User: How can a binder grip a site made of loops, where aromatic rings and small hydrophobic side chains surround a polar histidine? The target is a cupredoxin family copper-binding protein from the Terrabacteria group, and the binder is a nanobody.

Target sequence: MVLLAGCRAPAPTPTPQPSPTATLAPTPGPSPTAAPTSPPTPAPSAQQVSIEGFAFSPQTITVARGTTVVLTNKDAVPHTVTSDDSVFDSGSLAQGATYSYIFDQSGTFTYYCAFHPYMKGTVIVQ

Starting binder: QVQLVESGGGLVQAGGSLRLSCAASGSGLSILPMGWYRQAPGKQRELVAAIISSGRTYYADSVKGRFTISRDNAKNTVYLQMNSLKPGDTAVYYCNLEVLVNGIYARYWGQGTQVTVSS

Modelled complex:
């Protein structure tokens, strides 16, 4: 019986289509060795980005693979979080709305607001 | 409701200058970003310059140092001073206005003004 151990992105807005099921295979189960004192498994991390004053703040972030980035629109006008490489797109975010995306592949991901293309942001995933 | 009137386009020789203006009229405007976009034949519309309510300006890399955006808040008018024009600046230029009317967001586009730069 195969269980989907999916990282389901939090629902950022009521209308977005769900993210595709992650295709990352579970780590192949290594045989346990003698039980060492392991450091605690890090909790899943979340990184906040504010959309305010027609800017993404912080404009550039660096995160580990598997980090959830949560973007919140604090401006009275709508904005989007639209990736330059078409990997993610929040659609229109009204004031107070949030968008979340899990960055599970290393690389540099640039994005912008489709309504205000001069608003640019960068996520560096290590 | 809200009208945008664009002017200042035309035909100019390379190296010349033009000044575009875009006047917004209407009641109850809370003015947000104003900007200029352009679209050449067969190309996508691209941002040229924007000025937000704080007065901060943004420019496309291709126009930095040659173009200057400014606004007159008393007249609800945005200007684009275009110096050292090149044939690659040939396009229809559209002004863009974003407003809150009683807290409701609206975005308006001008009808476009042609700028033609001959070599």
């Amino acid at each position: 019986m195969v269980l989907l151990a999916g990282c389901r992105a939090p629902a950022p807005t009521p209308t977005p289509q769900p993210s595709p099921t992650a295709t990352l295979a579970p780590t192949p189960g290594p045989s346990p060795t003698a039980a060492p004192t392991s450091p605690p498994t890090p909790a899943p991390s979340a990184q906040q980005v504010s959309i305010e004053g027609f800017a993404f703040s912080p404009q550039t972030i660096t995160v580990a693979r598997g980090t959830t980035v949560v973007l919140t629109n604090k401006d009275a006008v709508p904005h989007t979080v639209t990736s330059d490489d078409s990997v993610f797109d929040s659609g229109s975010l009204a004031q107070g709305a949030t968008y979340s995306y899990i960055f599970d592949q290393s690389g540099t991901f640039t994005y912008y607001c489709a309504f205000h293309p001069y608003m640019k942001g960068t996520v560096i995933v290590q | 409701q809200v009208q945008l009137v664009e002017s200042g386009g035309g035909l100019v020789q390379a190296g010349g200058s033009l000044r575009l203006s875009c006047a917004a009229s209407g009641s109850g405007l809370s003015i947000l970003p104003m900007g200029w976009y352009r679209q050449a034949p067969g190309k996508q519309r691209e941002l040229v310059a924007a000025i937000i309510s704080s007065g901060r300006t943004y420019y496309a890399d291709s126009v930095k140092g040659r173009f200057t955006i400014s606004r007159d808040n008393a007249k609800n008018t945005v200007y684009l001073q275009m110096n050292s024009l090149k044939p690659g600046d040939t396009a229809v230029y559209y002004c863009n206005l974003e407003v809150l009317v009683n807290g409701i967001y609206a975005r308006y586009w001008g009808q476009g003004t042609q700028v033609t730069v001959s070599s």

Model: It has to cover the greasy surfaces while giving buried polar groups hydrogen-bond partners. None of these binders has been made or assayed; structures and outcomes alike are computed. Numbering is sequential along each chain, with no antibody scheme. Every replacement is made in the template, meaning the best binder so far.

User: Binder Leu32 rests on target Val77, and binder Leu100 grazes target Ala76. Does p.Leu32Phe with p.Leu100Ile bring about stronger binding than the template's?

Model: No, predicted binding weakens sharply, and no reliable pose emerges. The larger ring or the altered branching may fit poorly here, but their effects cannot be separated.

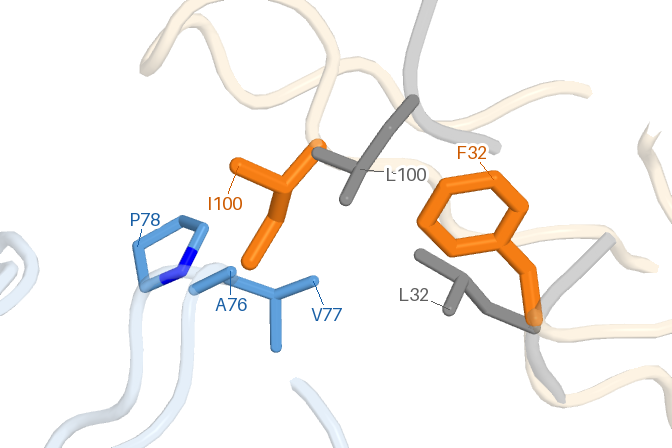
Replacements p.Leu32Phe and p.Leu100Ile are overlaid on the template's pose near target Ala76, Val77 and Pro78, with old side chains gray, new ones orange and target residues blue. Here and below, any dashes link polar atoms that lie close in one sampled model; some don't hold up in repeat predictions, and the text doesn't count them.

User: Binder Ile52 touches target Phe54 and Tyr118, binder Tyr58 touches that same tyrosine, and binder Glu98 hydrogen-bonds to target His116. Would a mutant with p.Ile52Leu, p.Tyr58Ser and p.Glu98Gly lose grip?

Model: Yes, its modelled grip loosens greatly, leaving its placement uncertain. Removing the histidine's partner is a plausible cause, although the packing against both rings may also suffer.

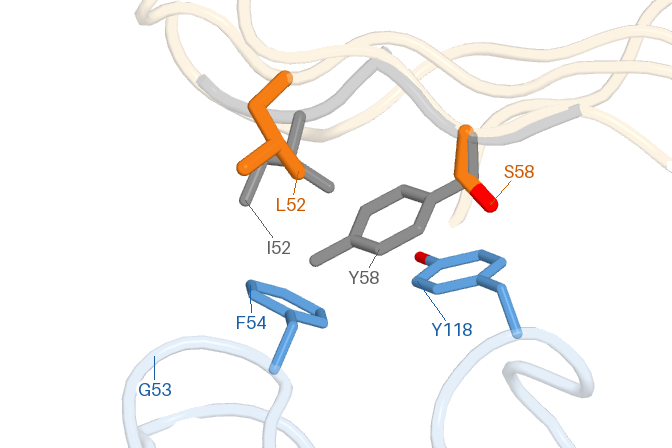
Replacements p.Ile52Leu and p.Tyr58Ser are overlaid on the template's pose near target Gly53, Phe54 and Tyr118.

User: Binder Pro33 lies against target Phe54, while binder Leu29 and Ala106 make no lasting contact. Would p.Leu29Ile, p.Pro33Gln and p.Ala106Gly make binding worse or better?

Model: Better, by prediction, and this mutant becomes the template. The pose shifts, and binder Gln33 keeps the Phe54 contact while hydrogen-bonding to target Tyr118. An amide suits a tyrosine's polar edge, which may explain the gain, though the other replacements could contribute.

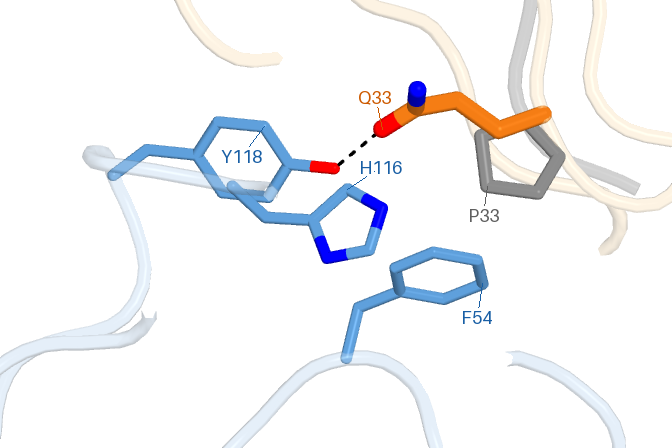
Replacement p.Pro33Gln appears near target Phe54, His116 and Tyr118, with the old binder overlaid on the new pose.

User: Binder Ile52 now rests on target Phe54, and binder Leu100 still brushes target Ala76. Are p.Ile52Val and p.Leu100Pro likely to make the binder stickier?

Model: No, it is predicted to be less sticky. Binder Val52 still meets Phe54, and binder Tyr58 gains a hydrogen bond to that residue's backbone, but Pro100 has no stable contact. The contacts hardly explain the decline; perhaps proline strains the binder's CDR3 loop.

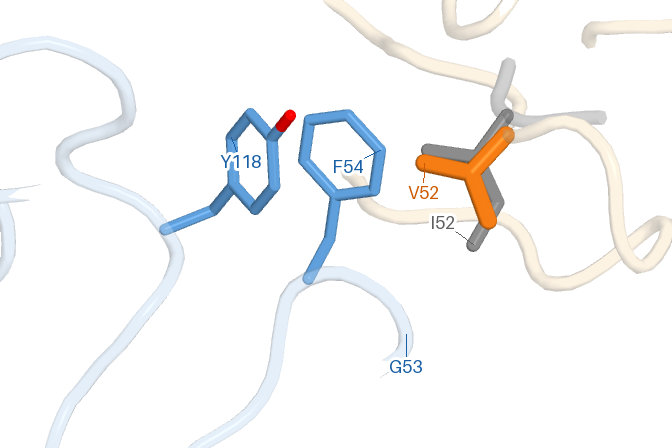
Replacement p.Ile52Val appears with target Gly53, Phe54 and Tyr118.

User: Binder Tyr58 contacts target Tyr118, binder Tyr105 covers target Val77 and Pro78, and binder Tyr108 has no regular partner. Tell me whether p.Tyr58Thr, p.Tyr105Asn and p.Tyr108Thr affect binding.

Model: They seem to: computed binding weakens severely, with no dependable pose. Polar asparagine may suit the hydrophobic Val77 patch poorly, but no replacement is isolated.

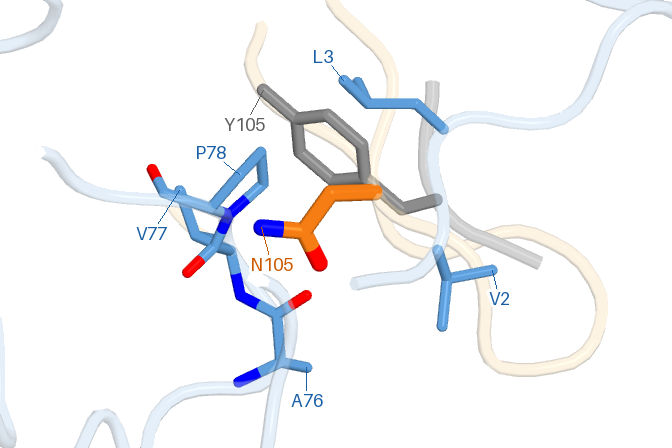
Replacement p.Tyr105Asn is overlaid on the template's pose near target Ala76, Val77 and Pro78.

User: Binder Ala50 sits against target Tyr118, and binder Gly103 lacks a persistent contact. Would p.Ala50Leu with p.Gly103Ser be a step backward?

Model: Yes, predicted binding worsens greatly, and no convincing complex forms. Leucine may crowd a ring that alanine's methyl group already reaches.

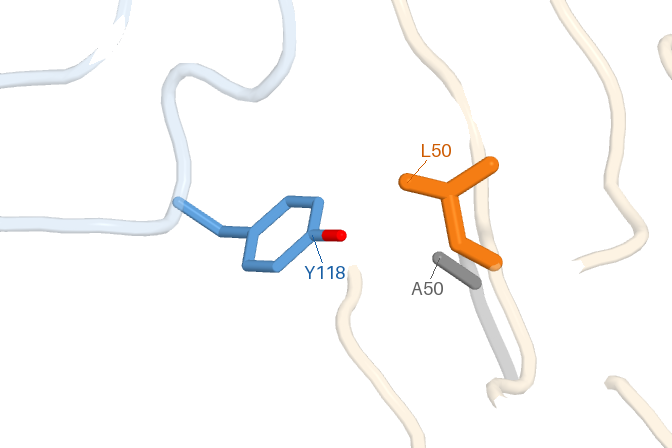
Replacement p.Ala50Leu appears with target Tyr118.

User: Binder Arg107 hydrogen-bonds to the backbone of target Phe115. Does p.Arg107Ile, together with p.Ala50Met beside target Tyr118, strengthen binding?

Model: No, modelled binding is far weaker, and the pose is unresolved. Isoleucine's side chain cannot donate that hydrogen bond, and methionine adds bulk at position 50, so either could be responsible.

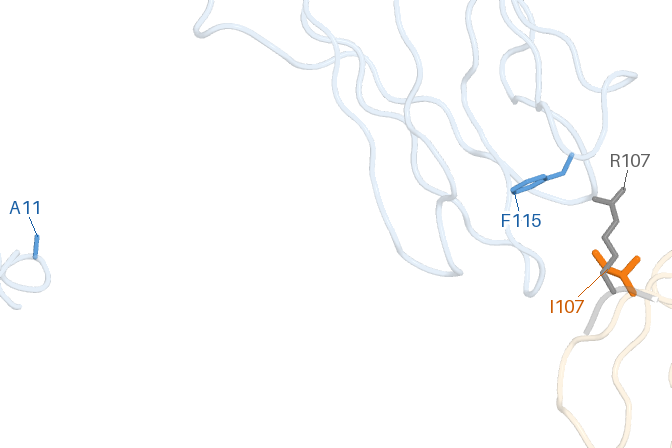
Replacement p.Arg107Ile appears with target Ala11 and Phe115.

User: Binder Ile52 meets target Phe54, while binder Glu98 touches and hydrogen-bonds to target His116. Would shortening both, with p.Ile52Val and p.Glu98Asp, loosen the grip?

Model: No, the predicted grip tightens, making this the new template. Binder Asp98 keeps the histidine bond and touches target Val77, while binder Val52 reaches target Phe54 and Tyr118. New hydrogen bonds join binder Tyr37 to the target's Phe115 backbone and binder Arg107 to His116. The shorter acid may let the surfaces settle closer. Since valine also appears in a losing mutant, aspartate is the likelier contributor, though that is unproven.

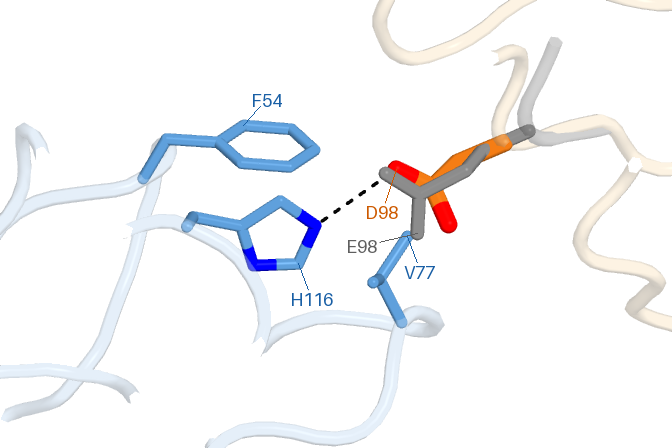
Replacement p.Glu98Asp appears with target Phe54, Val77 and His116.

User: Binder Arg56 now hydrogen-bonds to the target backbone at Gly53 and Phe54. Is p.Arg56His likely to make the binder stickier, along with p.Ala50Val at target Tyr118 and p.Asp98Ala at target Val77 and His116?

Model: No, it is expected to be much less sticky, with no trustworthy pose. Alanine cannot partner the target histidine, valine may crowd the tyrosine, and binder His56 may fall short of the backbone.

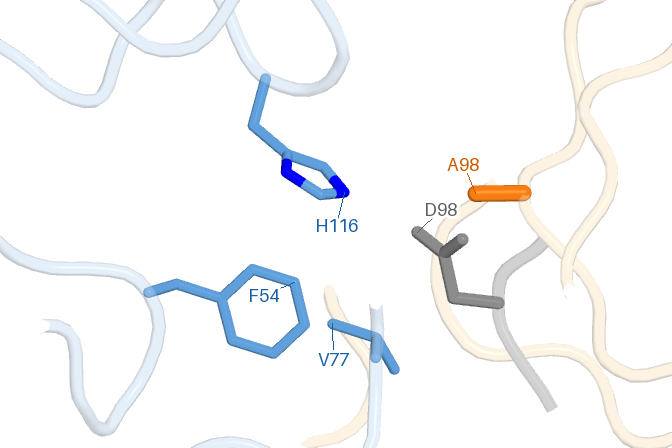
Replacement p.Asp98Ala appears with target Phe54, Val77 and His116.

User: Binder Ala50 and Tyr58 both touch target Tyr118, and binder Arg107 engages target Phe115 and His116. Would p.Ala50Pro, p.Tyr58Phe and p.Arg107Val make binding worse or better?

Model: Far worse, as computed. Binder Pro50 and Phe58 still touch Tyr118, but Val107 has no firm contact. Binder Tyr37 also loses target Phe115 and Pro117, and binder Val52 loses Tyr118. Valine at 107 is probably too short, though the other replacements may share the blame.

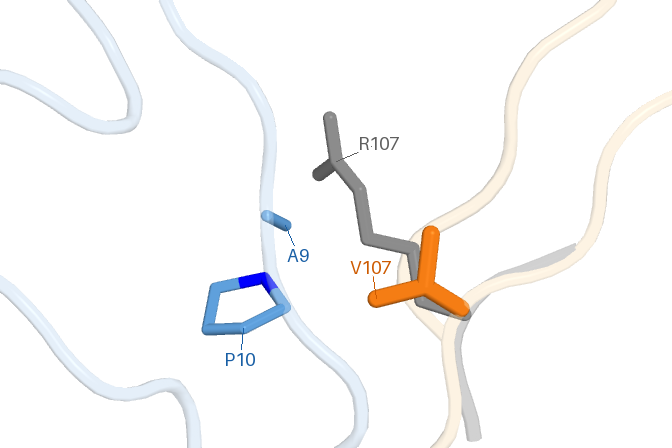
Replacement p.Arg107Val appears near target Ala9 and Pro10, with the old binder overlaid on the new pose.

User: Binder Val52 contacts target Phe54 and Tyr118, binder Asp98 holds target His116, and binder Tyr105 covers target Val77 and Pro78. Tell me whether p.Val52Trp, p.Asp98Ser and p.Tyr105Val affect binding.

Model: They seem to: predicted binding drops steeply, and the binder cannot be placed reliably. Tryptophan may be too large beside those rings, and serine may be a poor substitute for the acid.

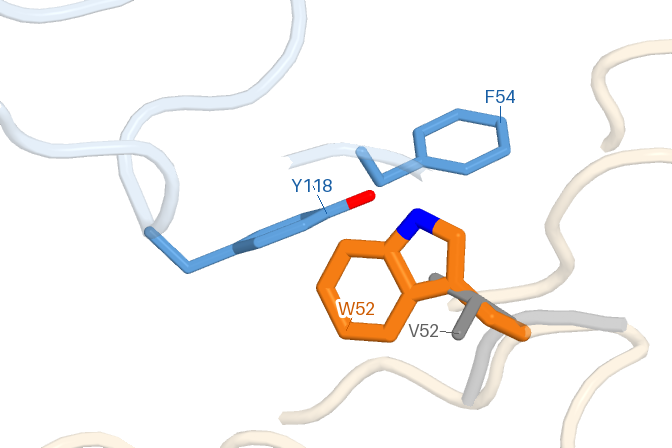
Replacement p.Val52Trp is overlaid on the template's pose near target Phe54 and Tyr118.

User: Binder Ser30 and Gly103 have no consistent target contact. Would p.Ser30Ile with p.Gly103Asp be a step backward?

Model: No, the prediction is more like standing still, so the template stays. Binder Tyr58 gains a hydrogen bond to the target's Phe54 backbone, but neither new side chain engages the target, which probably explains the tolerance.

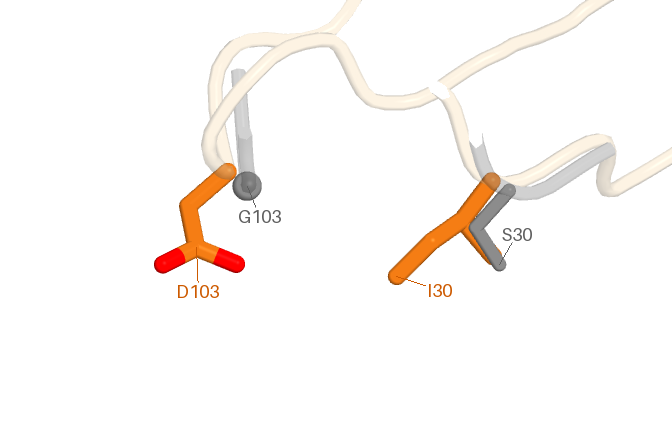
Replacements p.Ser30Ile and p.Gly103Asp appear with the old binder overlaid on the new pose and no target residue near enough to draw.

User: Binder Asp98 and Arg107 both hydrogen-bond to target His116, and touch target Val77 and Phe115 respectively. Do p.Asp98Leu and p.Arg107Gly bring about stronger binding?

Model: No, computed binding weakens drastically, without a credible pose. Stripping these polar partners from the histidine probably makes it costly to bury.

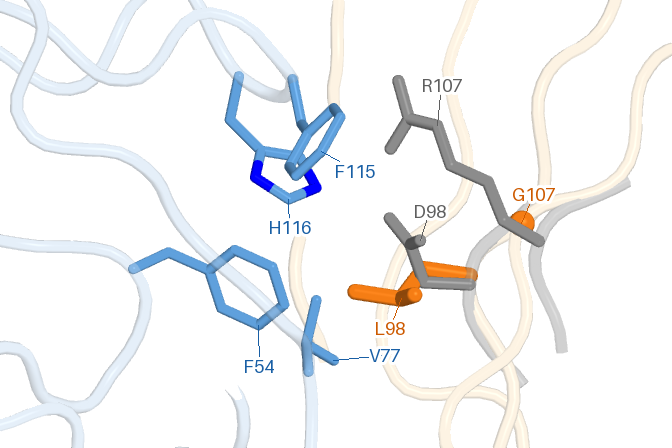
Replacements p.Asp98Leu and p.Arg107Gly are overlaid on the template's pose near target Phe54, Val77, Phe115 and His116.

User: Binder Tyr105 lies over target Val77 and Pro78, while binder Arg107 leans on target Phe115 and bonds to its backbone and to His116. Would a mutant with p.Tyr105Thr and p.Arg107Tyr lose grip?

Model: No, its modelled grip tightens, and it becomes the template. In a shifted pose, binder Thr105 touches target Ala76 and Val77, and binder Tyr107 lies against Phe115. The arginine's hydrogen bonds disappear, as do binder Tyr37's bond to Phe115 and binder Leu32's contact with Val77. Ring-to-ring packing and a compact threonine may together outweigh those losses.

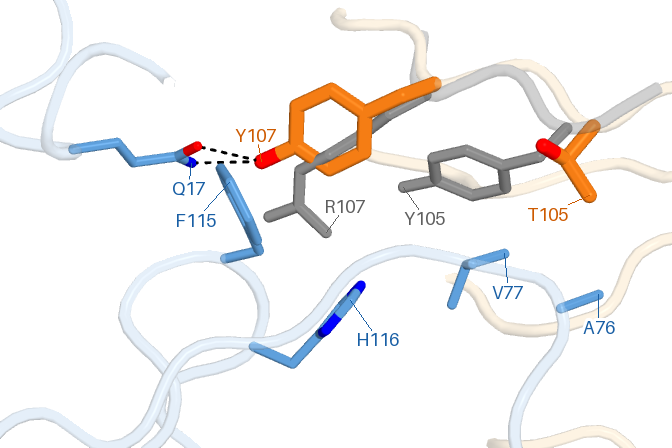
Replacements p.Tyr105Thr and p.Arg107Tyr appear near target Ala76, Val77 and Phe115, with the old binder overlaid on the new pose.

User: Binder Gln33 touches target Phe54 and His116 and hydrogen-bonds to target Tyr118. Would p.Gln33Leu, with p.Tyr107Leu at target Phe115, make binding worse or better?

Model: Much worse, by prediction, with no settled pose. Leucine offers neither an amide nor a flat ring, suggesting that greasiness alone is insufficient in at least one of these positions.

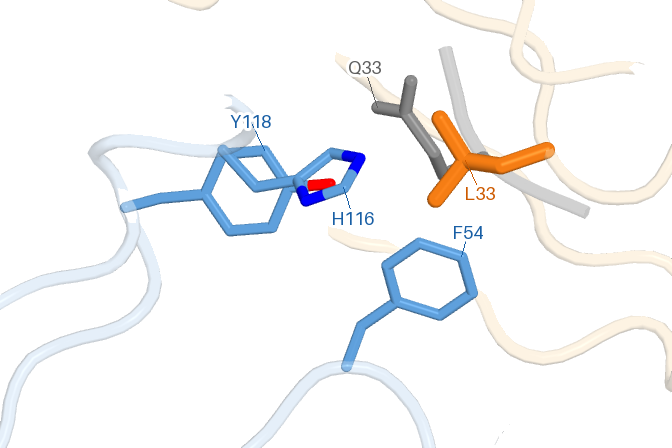
Replacement p.Gln33Leu appears with target Phe54, His116 and Tyr118.

User: Binder Tyr58 meets target Tyr118, and binder Tyr107 meets target Phe115. Are p.Tyr58Thr and p.Tyr107Ser likely to make the binder stickier?

Model: No, it is predicted to be less sticky. The pose moves, binder Thr58 retains Tyr118, and binder Arg56 gains hydrogen bonds to the target backbone at Gly53 and Phe54. Binder Ser107 makes no lasting contact, so uncovering Phe115 is the likely cost.

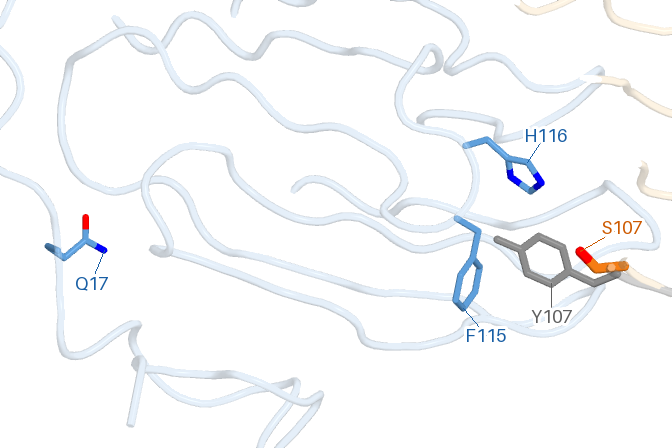
Replacement p.Tyr107Ser appears with target Gln17, Phe115 and His116.

User: Binder Tyr108 has no stable contact. Tell me whether p.Tyr108Leu, paired with p.Tyr58Thr at target Tyr118, affects binding.

Model: It doesn't appear to in the predictions, and the template stays. Again the pose moves, binder Thr58 touches Tyr118, and binder Arg56 gains the same backbone bonds. Threonine thus seems tolerable at 58, which points to serine at 107 as the previous mutant's problem.

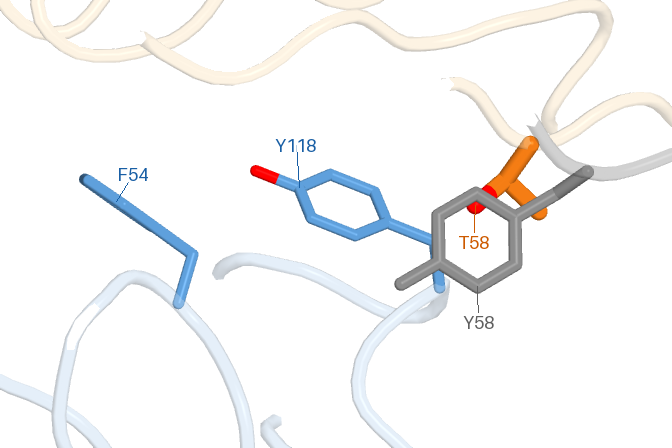
Replacement p.Tyr58Thr appears with target Phe54 and Tyr118.

User: Binder Tyr58 touches target Tyr118, binder Asp98 engages target Val77 and His116, and binder Tyr108 remains unpartnered. Would p.Tyr58Phe, p.Asp98Tyr and p.Tyr108Lys be a step backward?

Model: Yes, computed binding worsens greatly, with no clear pose. A bulky ring replacing the small acid beside the histidine is the likeliest cause, although it is not isolated.

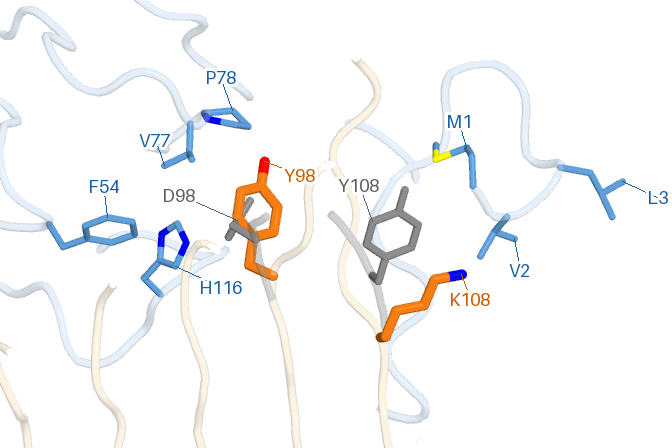
Replacements p.Asp98Tyr and p.Tyr108Lys appear with target Phe54, Val77, Pro78 and His116.

User: Which design is best overall?

Model: The template carrying p.Leu29Ile, p.Pro33Gln, p.Ile52Val, p.Glu98Asp, p.Tyr105Thr, p.Ala106Gly and p.Arg107Tyr. It is predicted to bind far better than the starting design, with a confidently modelled interface.

Final binder: QVQLVESGGGLVQAGGSLRLSCAASGSGISILQMGWYRQAPGKQRELVAAIVSSGRTYYADSVKGRFTISRDNAKNTVYLQMNSLKPGDTAVYYCNLDVLVNGITGYYWGQGTQVTVSS

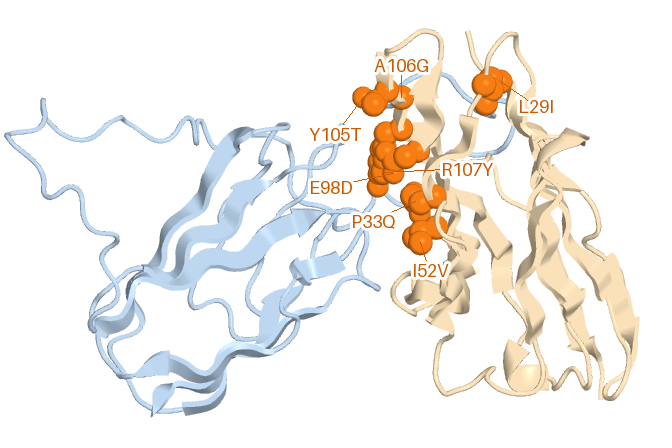
The final complex shows the target in pale blue and the binder in pale orange, with side chains that differ from the start as orange spheres.

User: What does this target want from a binder?

Model: The predictions favor hydrophobic cover with well-placed polar partners. On the binder, that means a short acid at 98 for target His116, an amide at 33 for target Tyr118, and an aromatic ring at 107 for target Phe115, where arginine also serves. Compact threonine at binder position 105 suits target Ala76 and Val77.

Binder Leu47, Ala50, Val52 and Tyr58 surround target Tyr118, with threonine apparently acceptable at 58. Binder Leu32, Gln33 and Val52 cover target Phe54, and binder Tyr37 meets target Pro117.

Because the replacements come in groups, rules for single positions remain inferences. Still, the predictions argue against enlarging binder Ala50, removing the acid at 98, or putting a small or aliphatic side chain at 107.